A tyrosine near the end of the chain offers a broad aromatic face within the largely helical site on the Clostridia UPF0122 protein GXX34_10825. The binder was an 85-residue minibinder with two helices joined by an acidic loop. Every structure and binding verdict here came from computation rather than experiment.

Target: MLAKMTRIAWLYSFYGSLLTERQRSLVELYYHQDYSLAEIAALEGVSRQAVHDLLKRAESALEEYEASLHLFSKHLQQQELVEQIRALLSAGDVDRTLVEEVSRLLTKLLEVYQEA

Starting design: MRSDREYARREFLEALDMLRDAIQQANVEAIQRHHDAPEEEEDDDYMSEEERERLRKIREEHKEIAKAFLKIILKLFFKAFEELR

Predicted starting complex, target first:
């Protein structure tokens, strides 16, 4: 299971352009620049609570785009399938049975991207 | 020959790694092509009809991107393992 900060950083890498410019700035400061809520509040001229609320709204927007597009979920499924293929092809001799299993995994990969 | 099979296997595995990153980048660029940044924050959970239509277009482009890259992967797979299929 991914930590919340790691998850939000991934979602931001996919969906950051869908956020408002203010939302992007706050996410960058907090998640990439390691600013505290208090430091961001000082920069923005608002209360610490206001920064917290704005960040929560930005995080919710990212999660909503993920619920609609599923790009991070599909990225994780792709990663898992590619690692399975790599493990099979690294295990030694390749025979018809192993080729059939790799073909099955490639079919699953196609299905990942064809899901809504 | 064994060395030909080993080379094709390596080529296929390298293509899988490259295409993973390429698919991710192409999907991000597709989002950027279909989006004008909002001038202000959305008020609540409501998603406008315009935003829903934009997301539908993005989903369709993501399917086409995946299809294009998987076509390449399948071509390399069949080349790499033609004799065992």
């Amino acid at each position: 299971m991914l930590a919340k900060m790691t998850r939000i950083a991934w979602l931001y890498s996919f969906y950051g352009s869908l956020l408002t410019e203010r939302q992007r700035s706050l996410v960058e400061l907090y998640y990439h620049q390691d600013y505290s809520l208090a430091e961001i509040a000082a920069l923005e001229g608002v209360s610490r609570q206001a920064v917290h609320d704005l960040l929560k709204r930005a995080e919710s927007a990212l999660e909503e785009y993920e619920a609609s597009l599923h790009l991070f979920s599909k990225h994780l499924q792709q990663q898992e399938l590619v690692e399975q293929i790599r493990a099979l092809l690294s295990a030694g001799d390749v025979d018809r049975t192993l080729v059939e299993e790799v073909s099955r995994l490639l079919t699953k990969l196609l299905e990942v991207y064809q899901e809504a | 020959m064994r060395s030909d099979r080993e080379y094709a296997r390596r080529e296929f595995l390298e293509a899988l790694d490259m295409l993973r990153d390429a698919i991710q980048q192409a999907n991000v660029e597709a989002i950027q092509r279909h989006h004008d940044a909002p001038e202000e924050e959305e008020d609540d959970d409501y998603m406008s009809e315009e935003e829903r239509e934009r997301l539908r277009k993005i989903r369709e482009e993501h399917k086409e991107i995946a299809k294009a890259f998987l076509k390449i992967i399948l071509k390399l797979f069949f080349k790499a393992f033609e004799e065992l299929r």

Each trial mutated the template, meaning the best design so far. Mutated residues are the binder's, and the partners they touch are the target's.

Trial 1 made Phe77Tyr in the second helix, where the phenylalanine lay against Val99, Val102, Ser103 and Leu106. Predicted binding came out equivalent to the template's. Tyrosine kept all four partners and hydrogen-bonded to the Val99 backbone. The ring probably mattered more than the hydroxyl.

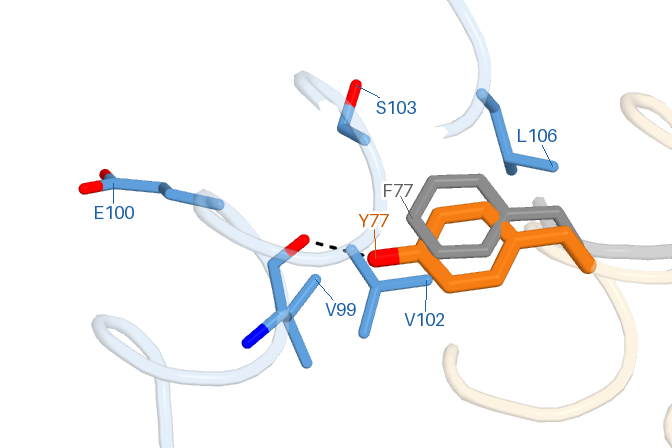
Phe77Tyr beside Val99, Val102, Ser103 and Leu106, with the old side chain gray, the new one orange and target residues blue. In every panel, a dashed line is a polar contact in that particular model; the description keeps to bonds found in a majority of the models.

Trial 2 assessed Leu13Phe, at a first-helix position touching Arg86 and Leu89. The modelled binder performed like the template. The ring met the same two residues, suggesting room for either hydrophobic side chain.

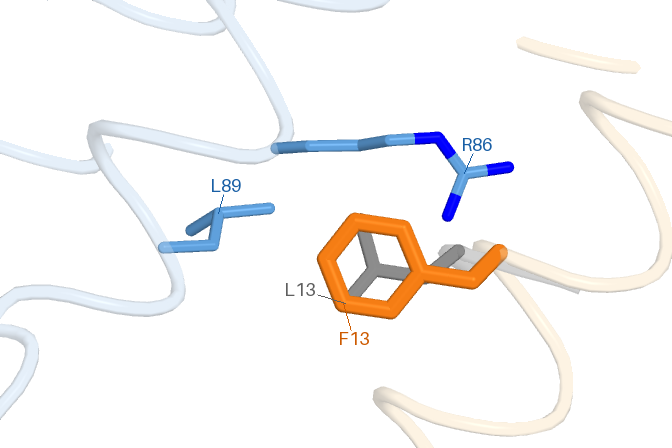
Leu13Phe with target Arg86 and Leu89.

Trial 3 combined Leu16Pro and Arg20Glu in the first helix. Leu16 had rested on Val82 and Ile85, and Arg20 on Gln78. The pair greatly hindered predicted binding, and no reliable complex emerged. Proline, which cannot donate a helical backbone hydrogen bond, was the likelier cause, though it was not isolated.

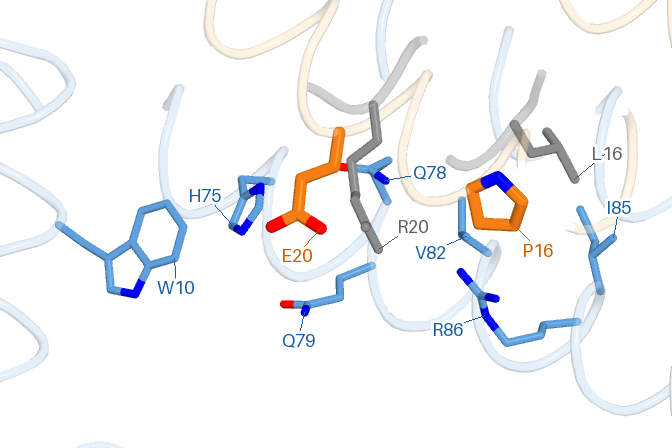
Leu16Pro and Arg20Glu near target Gln78, Val82 and Ile85.

Trial 4 introduced Gln24Val where the first helix met Phe14. Afterwards, the target was expected to be bound about as well as by the template. Valine still touched Phe14, so this contact apparently needed no amide.

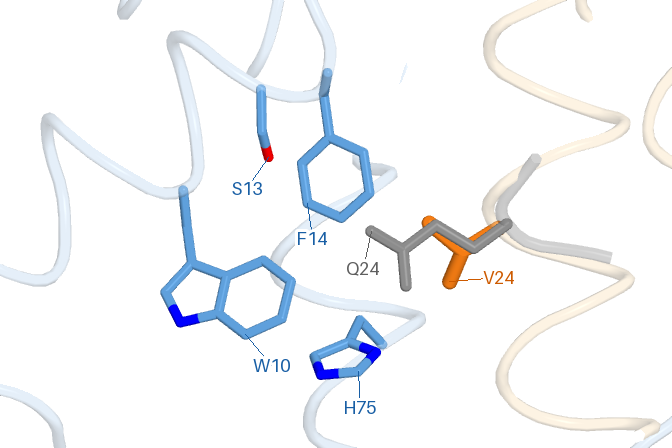
Gln24Val with target Phe14.

Trial 5 paired Ala37Gly with Ala66Val. Ala37, in the loop, had grazed Leu19 and Arg24, while Ala66, in the second helix, sat against Tyr113. With both in place, the target was predicted to be engaged worse than by the template. Glycine remained peripheral and valine stayed on Tyr113. Either a looser loop or crowding at the tyrosine could have been responsible.

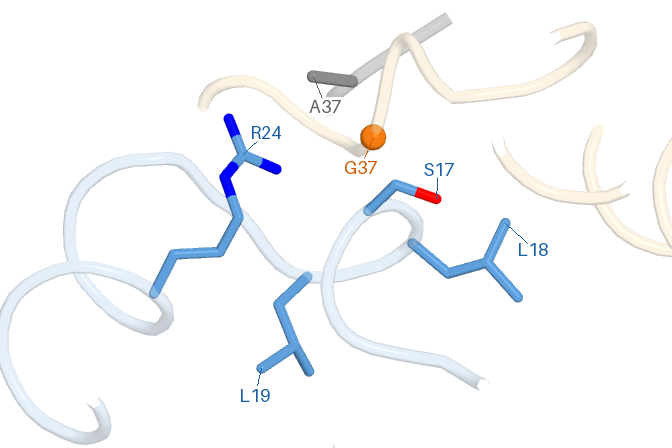
Ala37Gly near target Ser17, Leu18, Leu19 and Arg24.

Trial 6 made Arg20Glu, replacing the arginine on Gln78, and Glu41Ala, at a loop position with no lasting partner. Computed binding strength persisted. Glu20 only brushed Gln78 and Gln79, and Ala41 stayed clear of the target. That the charge reversal was tolerated pointed further toward proline in trial 3.

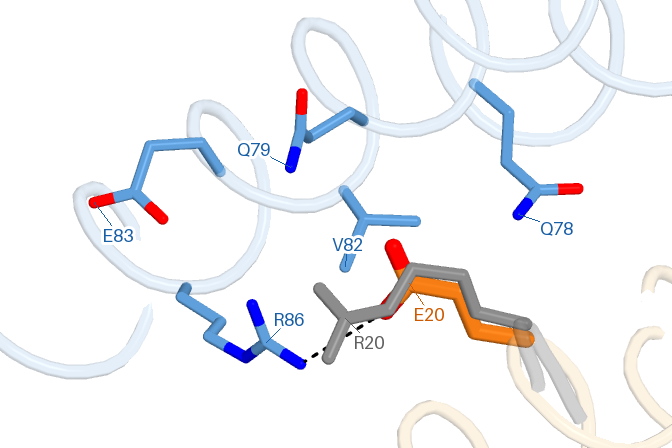
Arg20Glu near target Gln78, Gln79 and Arg86.

Trial 7 joined Val28Arg with Asp45Glu. First-helix Val28 had touched Phe14, and the loop's Asp45 lay near the similarly charged Glu64. The prediction was level with the template. Arg28 hydrogen-bonded to the side chain and backbone of Ser13, and Glu45 found no regular partner. The polar bonds may merely have replaced the lost hydrophobic contact.

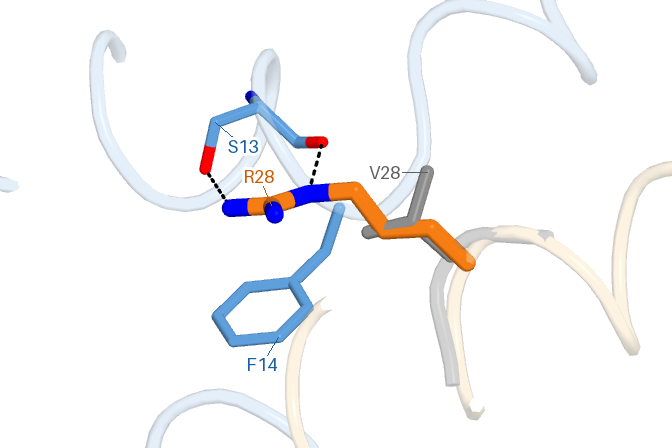
Val28Arg with target Ser13 and Phe14.

Trial 8 assessed Phe77Met, exchanging the ring that lay on Val99, Val102, Ser103 and Leu106. The binder was predicted to underperform the template by a wide margin, and no dependable binding arrangement was found. Since tyrosine had been tolerated, this patch probably needed a broad, rigid ring that flexible methionine could not imitate.

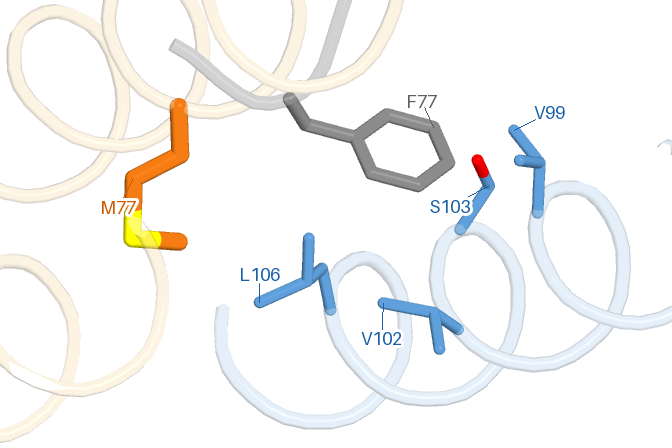
Phe77Met beside target Val99, Val102, Ser103 and Leu106.

Trial 9 made Ile23Leu, where the first helix touched Tyr113, and Ala37Val, where the loop skimmed Leu19 and Arg24. The pair was binding-neutral in the model. Leu23 kept Tyr113 and Val37 reached Leu18, but the binder's Phe81 lost Leu89, so gains and losses may have balanced.

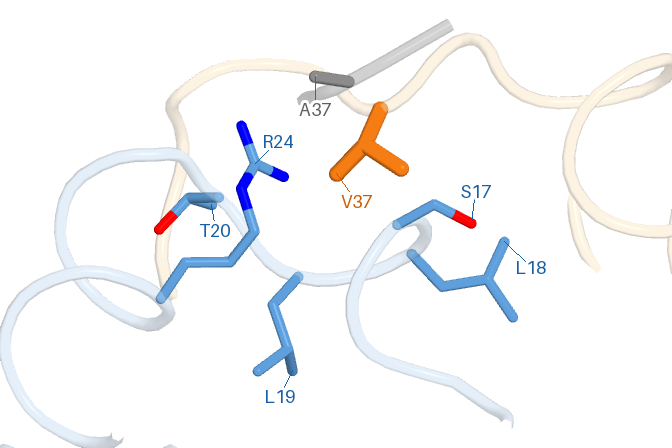
Ala37Val near target Leu18, Leu19 and Arg24.

Trial 10 combined Arg20Lys and Met47Tyr. Arg20 had contacted Gln78, and the loop methionine had just reached Glu64. The target was expected to be held as well as by the template. Lys20 sat near the positive Arg86 and Tyr47 made no sustained contact, so neither appeared to offer anything useful.

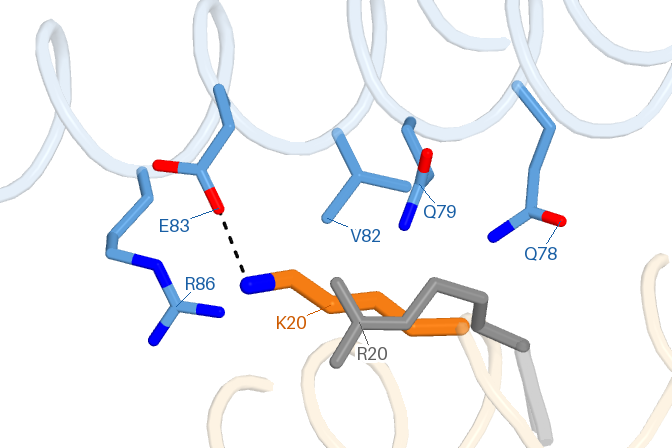
Arg20Lys near target Gln78 and Arg86.

Trial 11 reversed two charges with Arg20Glu and Asp45Lys, at the positions beside Gln78 and Glu64 respectively. With these in place, modelled engagement matched the template's. Glu20 leaned on His75 and hydrogen-bonded to it, while Lys45 only grazed Glu64. Removing the like-charge pairing brought no evident gain, perhaps because the loop was mobile.

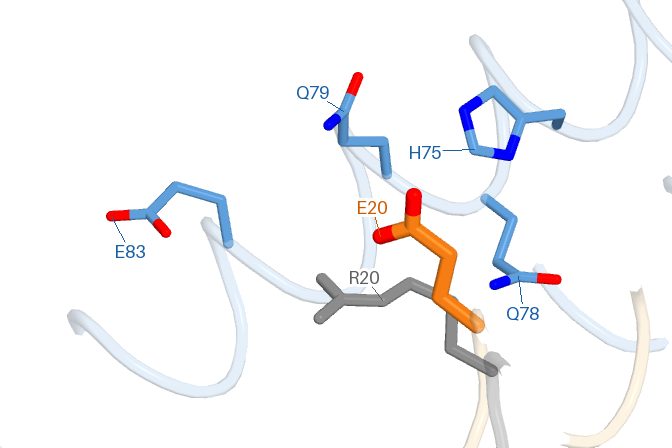
Arg20Glu near target His75, Gln78 and Gln79.

Trial 12 changed the loop with His35Lys and Glu41Ala. The histidine had rested on Leu18, and the glutamate had no consistent partner. Predicted binding strength held steady. Lys35 contacted Ser17 instead and Ala41 remained free, again suggesting a permissive loop.

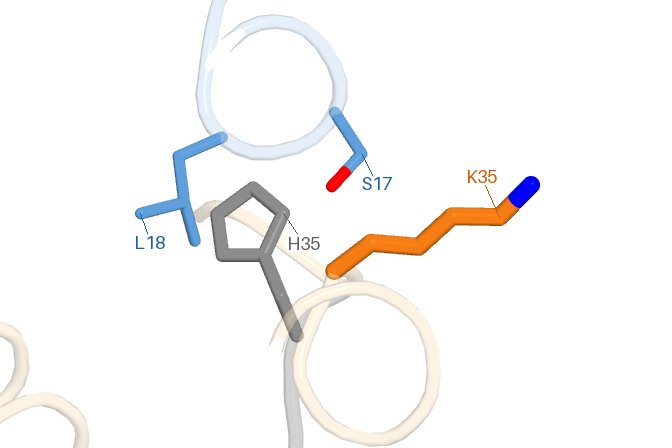
His35Lys with target Ser17 and Leu18.

Trial 13 took Ala66Val alone, at the alanine facing Tyr113. Predicted binding was worse than the template's. Valine retained Tyr113, but the binder's Leu70 lost Leu109. The branched side chain, also less suited to helices, may have wedged the surfaces apart. This mutation could thus account for trial 5.

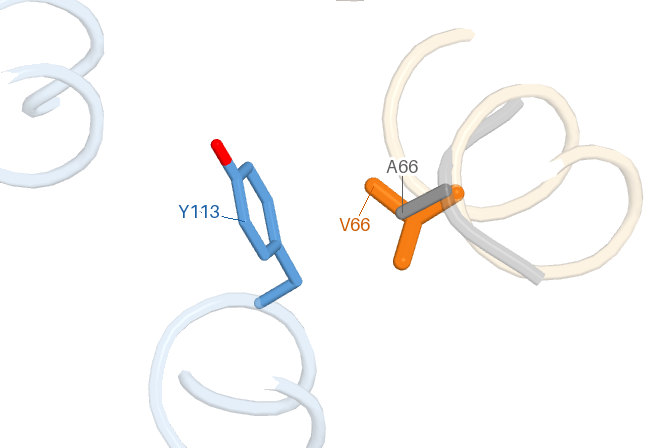
Ala66Val against target Tyr113.

Trial 14 assessed Arg5His, early in the first helix, where arginine had no stable partner. The modelled binder performed like the template. Histidine found no partner either, so the position seemed to lie outside the interface.

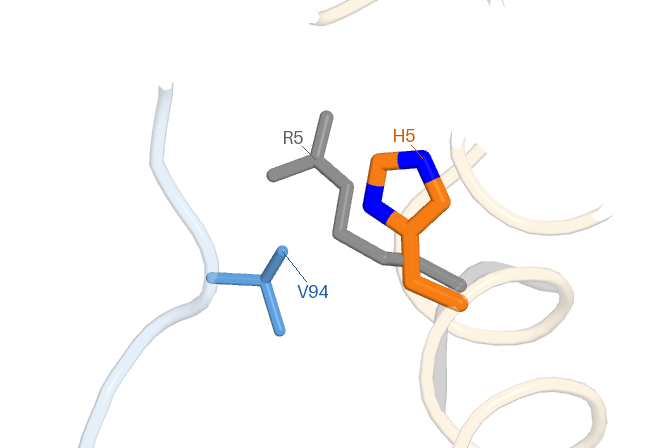
Arg5His near target Val94.

Trial 15 made Lys63Asn in the second helix, where lysine had only brushed Tyr113, Gln114 and Glu115. The mutation helped predicted binding, and this design became the template. Asn63 settled against Tyr113 and hydrogen-bonded to Lys74 and Glu115. The binder's Arg59 gained a salt bridge to Glu115, although its Gln24 and Val28 left Phe14. A short, neutral amide could plausibly accept a bond from Lys74, which lysine would repel.

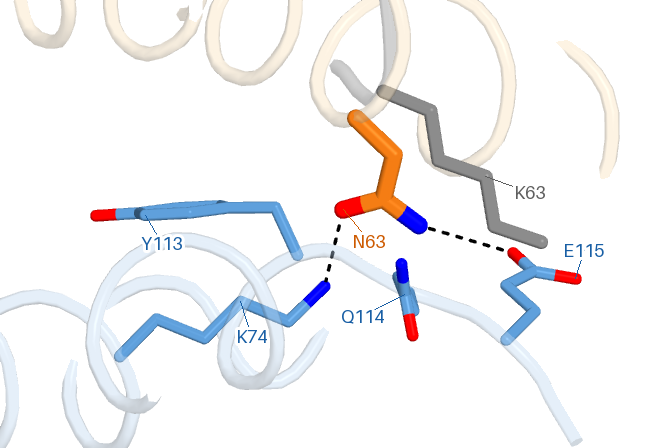
Lys63Asn among target Lys74, Tyr113, Gln114 and Glu115.

Trial 16 paired Phe12Tyr with Lys67Arg. First-helix Phe12 had contacted Ile85, Leu89 and Leu106, and second-helix Lys67 had lain along Leu110 and Tyr113. Following these mutations, the target was expected to be bound worse than by the template. Tyr12 kept only Leu89, while Arg67 hydrogen-bonded to the Tyr113 backbone but left Leu110. A hydroxyl may have suited the nonpolar patch poorly, though either mutation could have carried the cost.

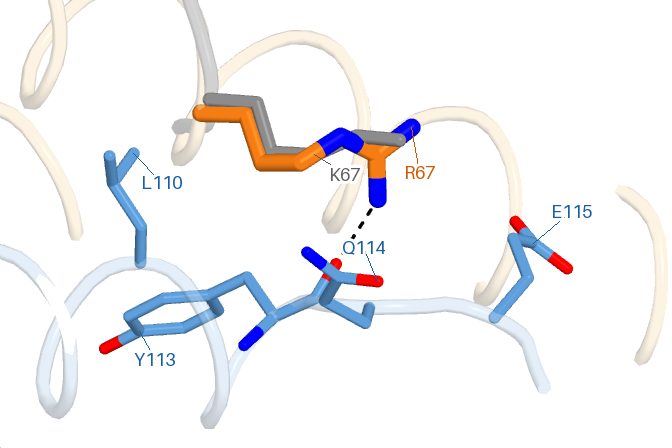
Lys67Arg near target Leu110, Tyr113 and Gln114.

Trial 17 combined Leu13Phe and Arg20Glu. In this template, Leu13 only skimmed Arg86 and Leu89, and Arg20 likewise Gln78 and Gln79. With both mutations in place, the target was predicted to be engaged better, and the variant became the template, retaining Asn63. Phe13 rested on Leu89 and Glu20 on His75, possibly firming up two loose contacts. Both had appeared in neutral trials before Asn63 was present, so the gain could not be assigned to either.

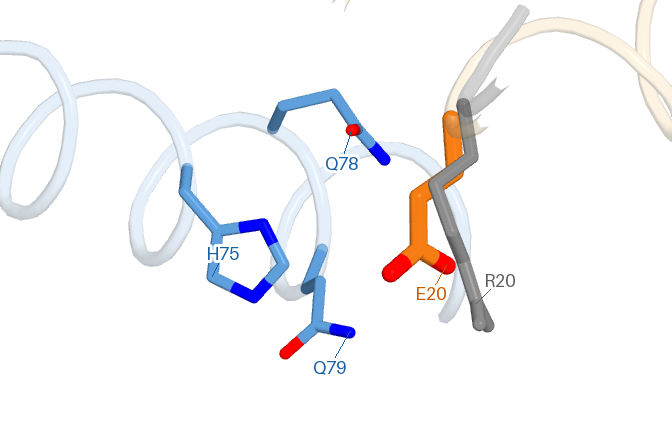
Arg20Glu near target His75, Gln78 and Gln79.

Trial 18 made Leu16Pro and Ala66Val, at the residues touching Val82 and Tyr113 respectively. Computed binding strength shrank sharply. Pro16 shifted to Arg86 and Leu89, and Val66 stayed on Tyr113, but the binder's Ile23 and Leu70 both lost that tyrosine. Valine had already been costly alone, and proline probably added a distortion of the first helix.

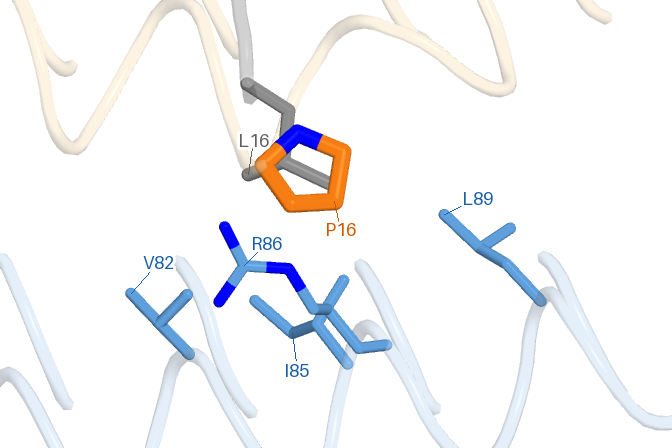
Leu16Pro near target Val82, Ile85, Arg86 and Leu89.

Trial 19 joined Ile31Val and Asn63Lys. Ile31, in the first helix, had touched Leu18, while Asn63 lay on Tyr113 and hydrogen-bonded to Lys74. The prediction was far worse than for the template. Val31 kept Leu18, whereas Lys63 touched only Gln114, and the binder's Lys67 lost Tyr113. Given trial 15, losing the asparagine was the likelier cause, although valine may have contributed.

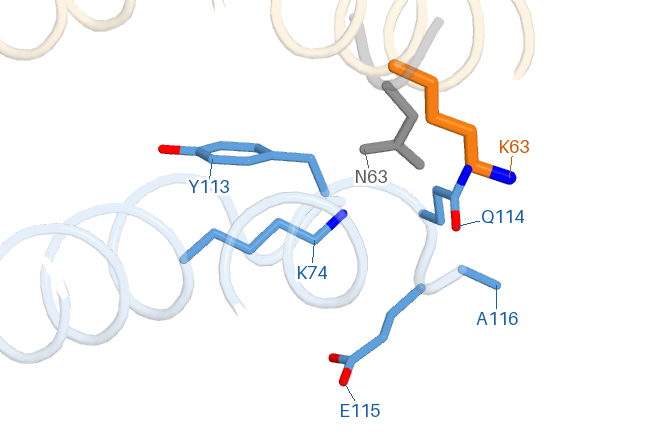
Asn63Lys among target Lys74, Tyr113, Gln114 and Glu115.

The best design was that of trial 17, carrying Leu13Phe, Arg20Glu and Lys63Asn. It was predicted to bind far better than the starting design, with a confidently modelled interface.

Final design: MRSDREYARREFFEALDMLEDAIQQANVEAIQRHHDAPEEEEDDDYMSEEERERLRKIREEHNEIAKAFLKIILKLFFKAFEELR

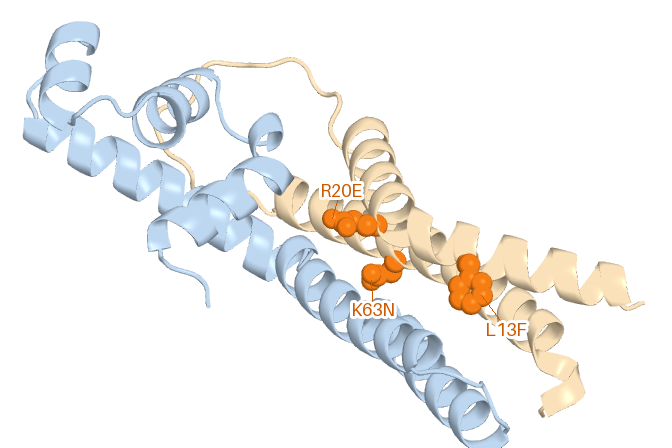
The final complex, with the target pale blue, the binder pale orange and the side chains that differ from the start as orange spheres.

The predictions favored a binder that covered the target's hydrophobic stripe and fitted closely around Tyr113. Binder position 77 needed an aromatic ring over Val99, Val102, Ser103 and Leu106, flanked by the untested Leu70, Leu74, Phe81 and Leu84. Against Tyr113, small alanine was preferred at 66, and asparagine at 63, where it could also hydrogen-bond to Lys74. On the first helix, the best design placed phenylalanines 12 and 13 on Leu89, Leu16 on Val82 and Glu20 on His75, with Asp17 salt-bridged to Arg86. The loop positions tried, along with 5, 24 and 28, were mostly tolerant, and extra hydrogen bonds alone did not ensure a gain. The predictions argued against methionine at 77, valine at 66 and lysine at 63 and, from paired mutations only, against proline at 16 and the combination of tyrosine at 12 with arginine at 67.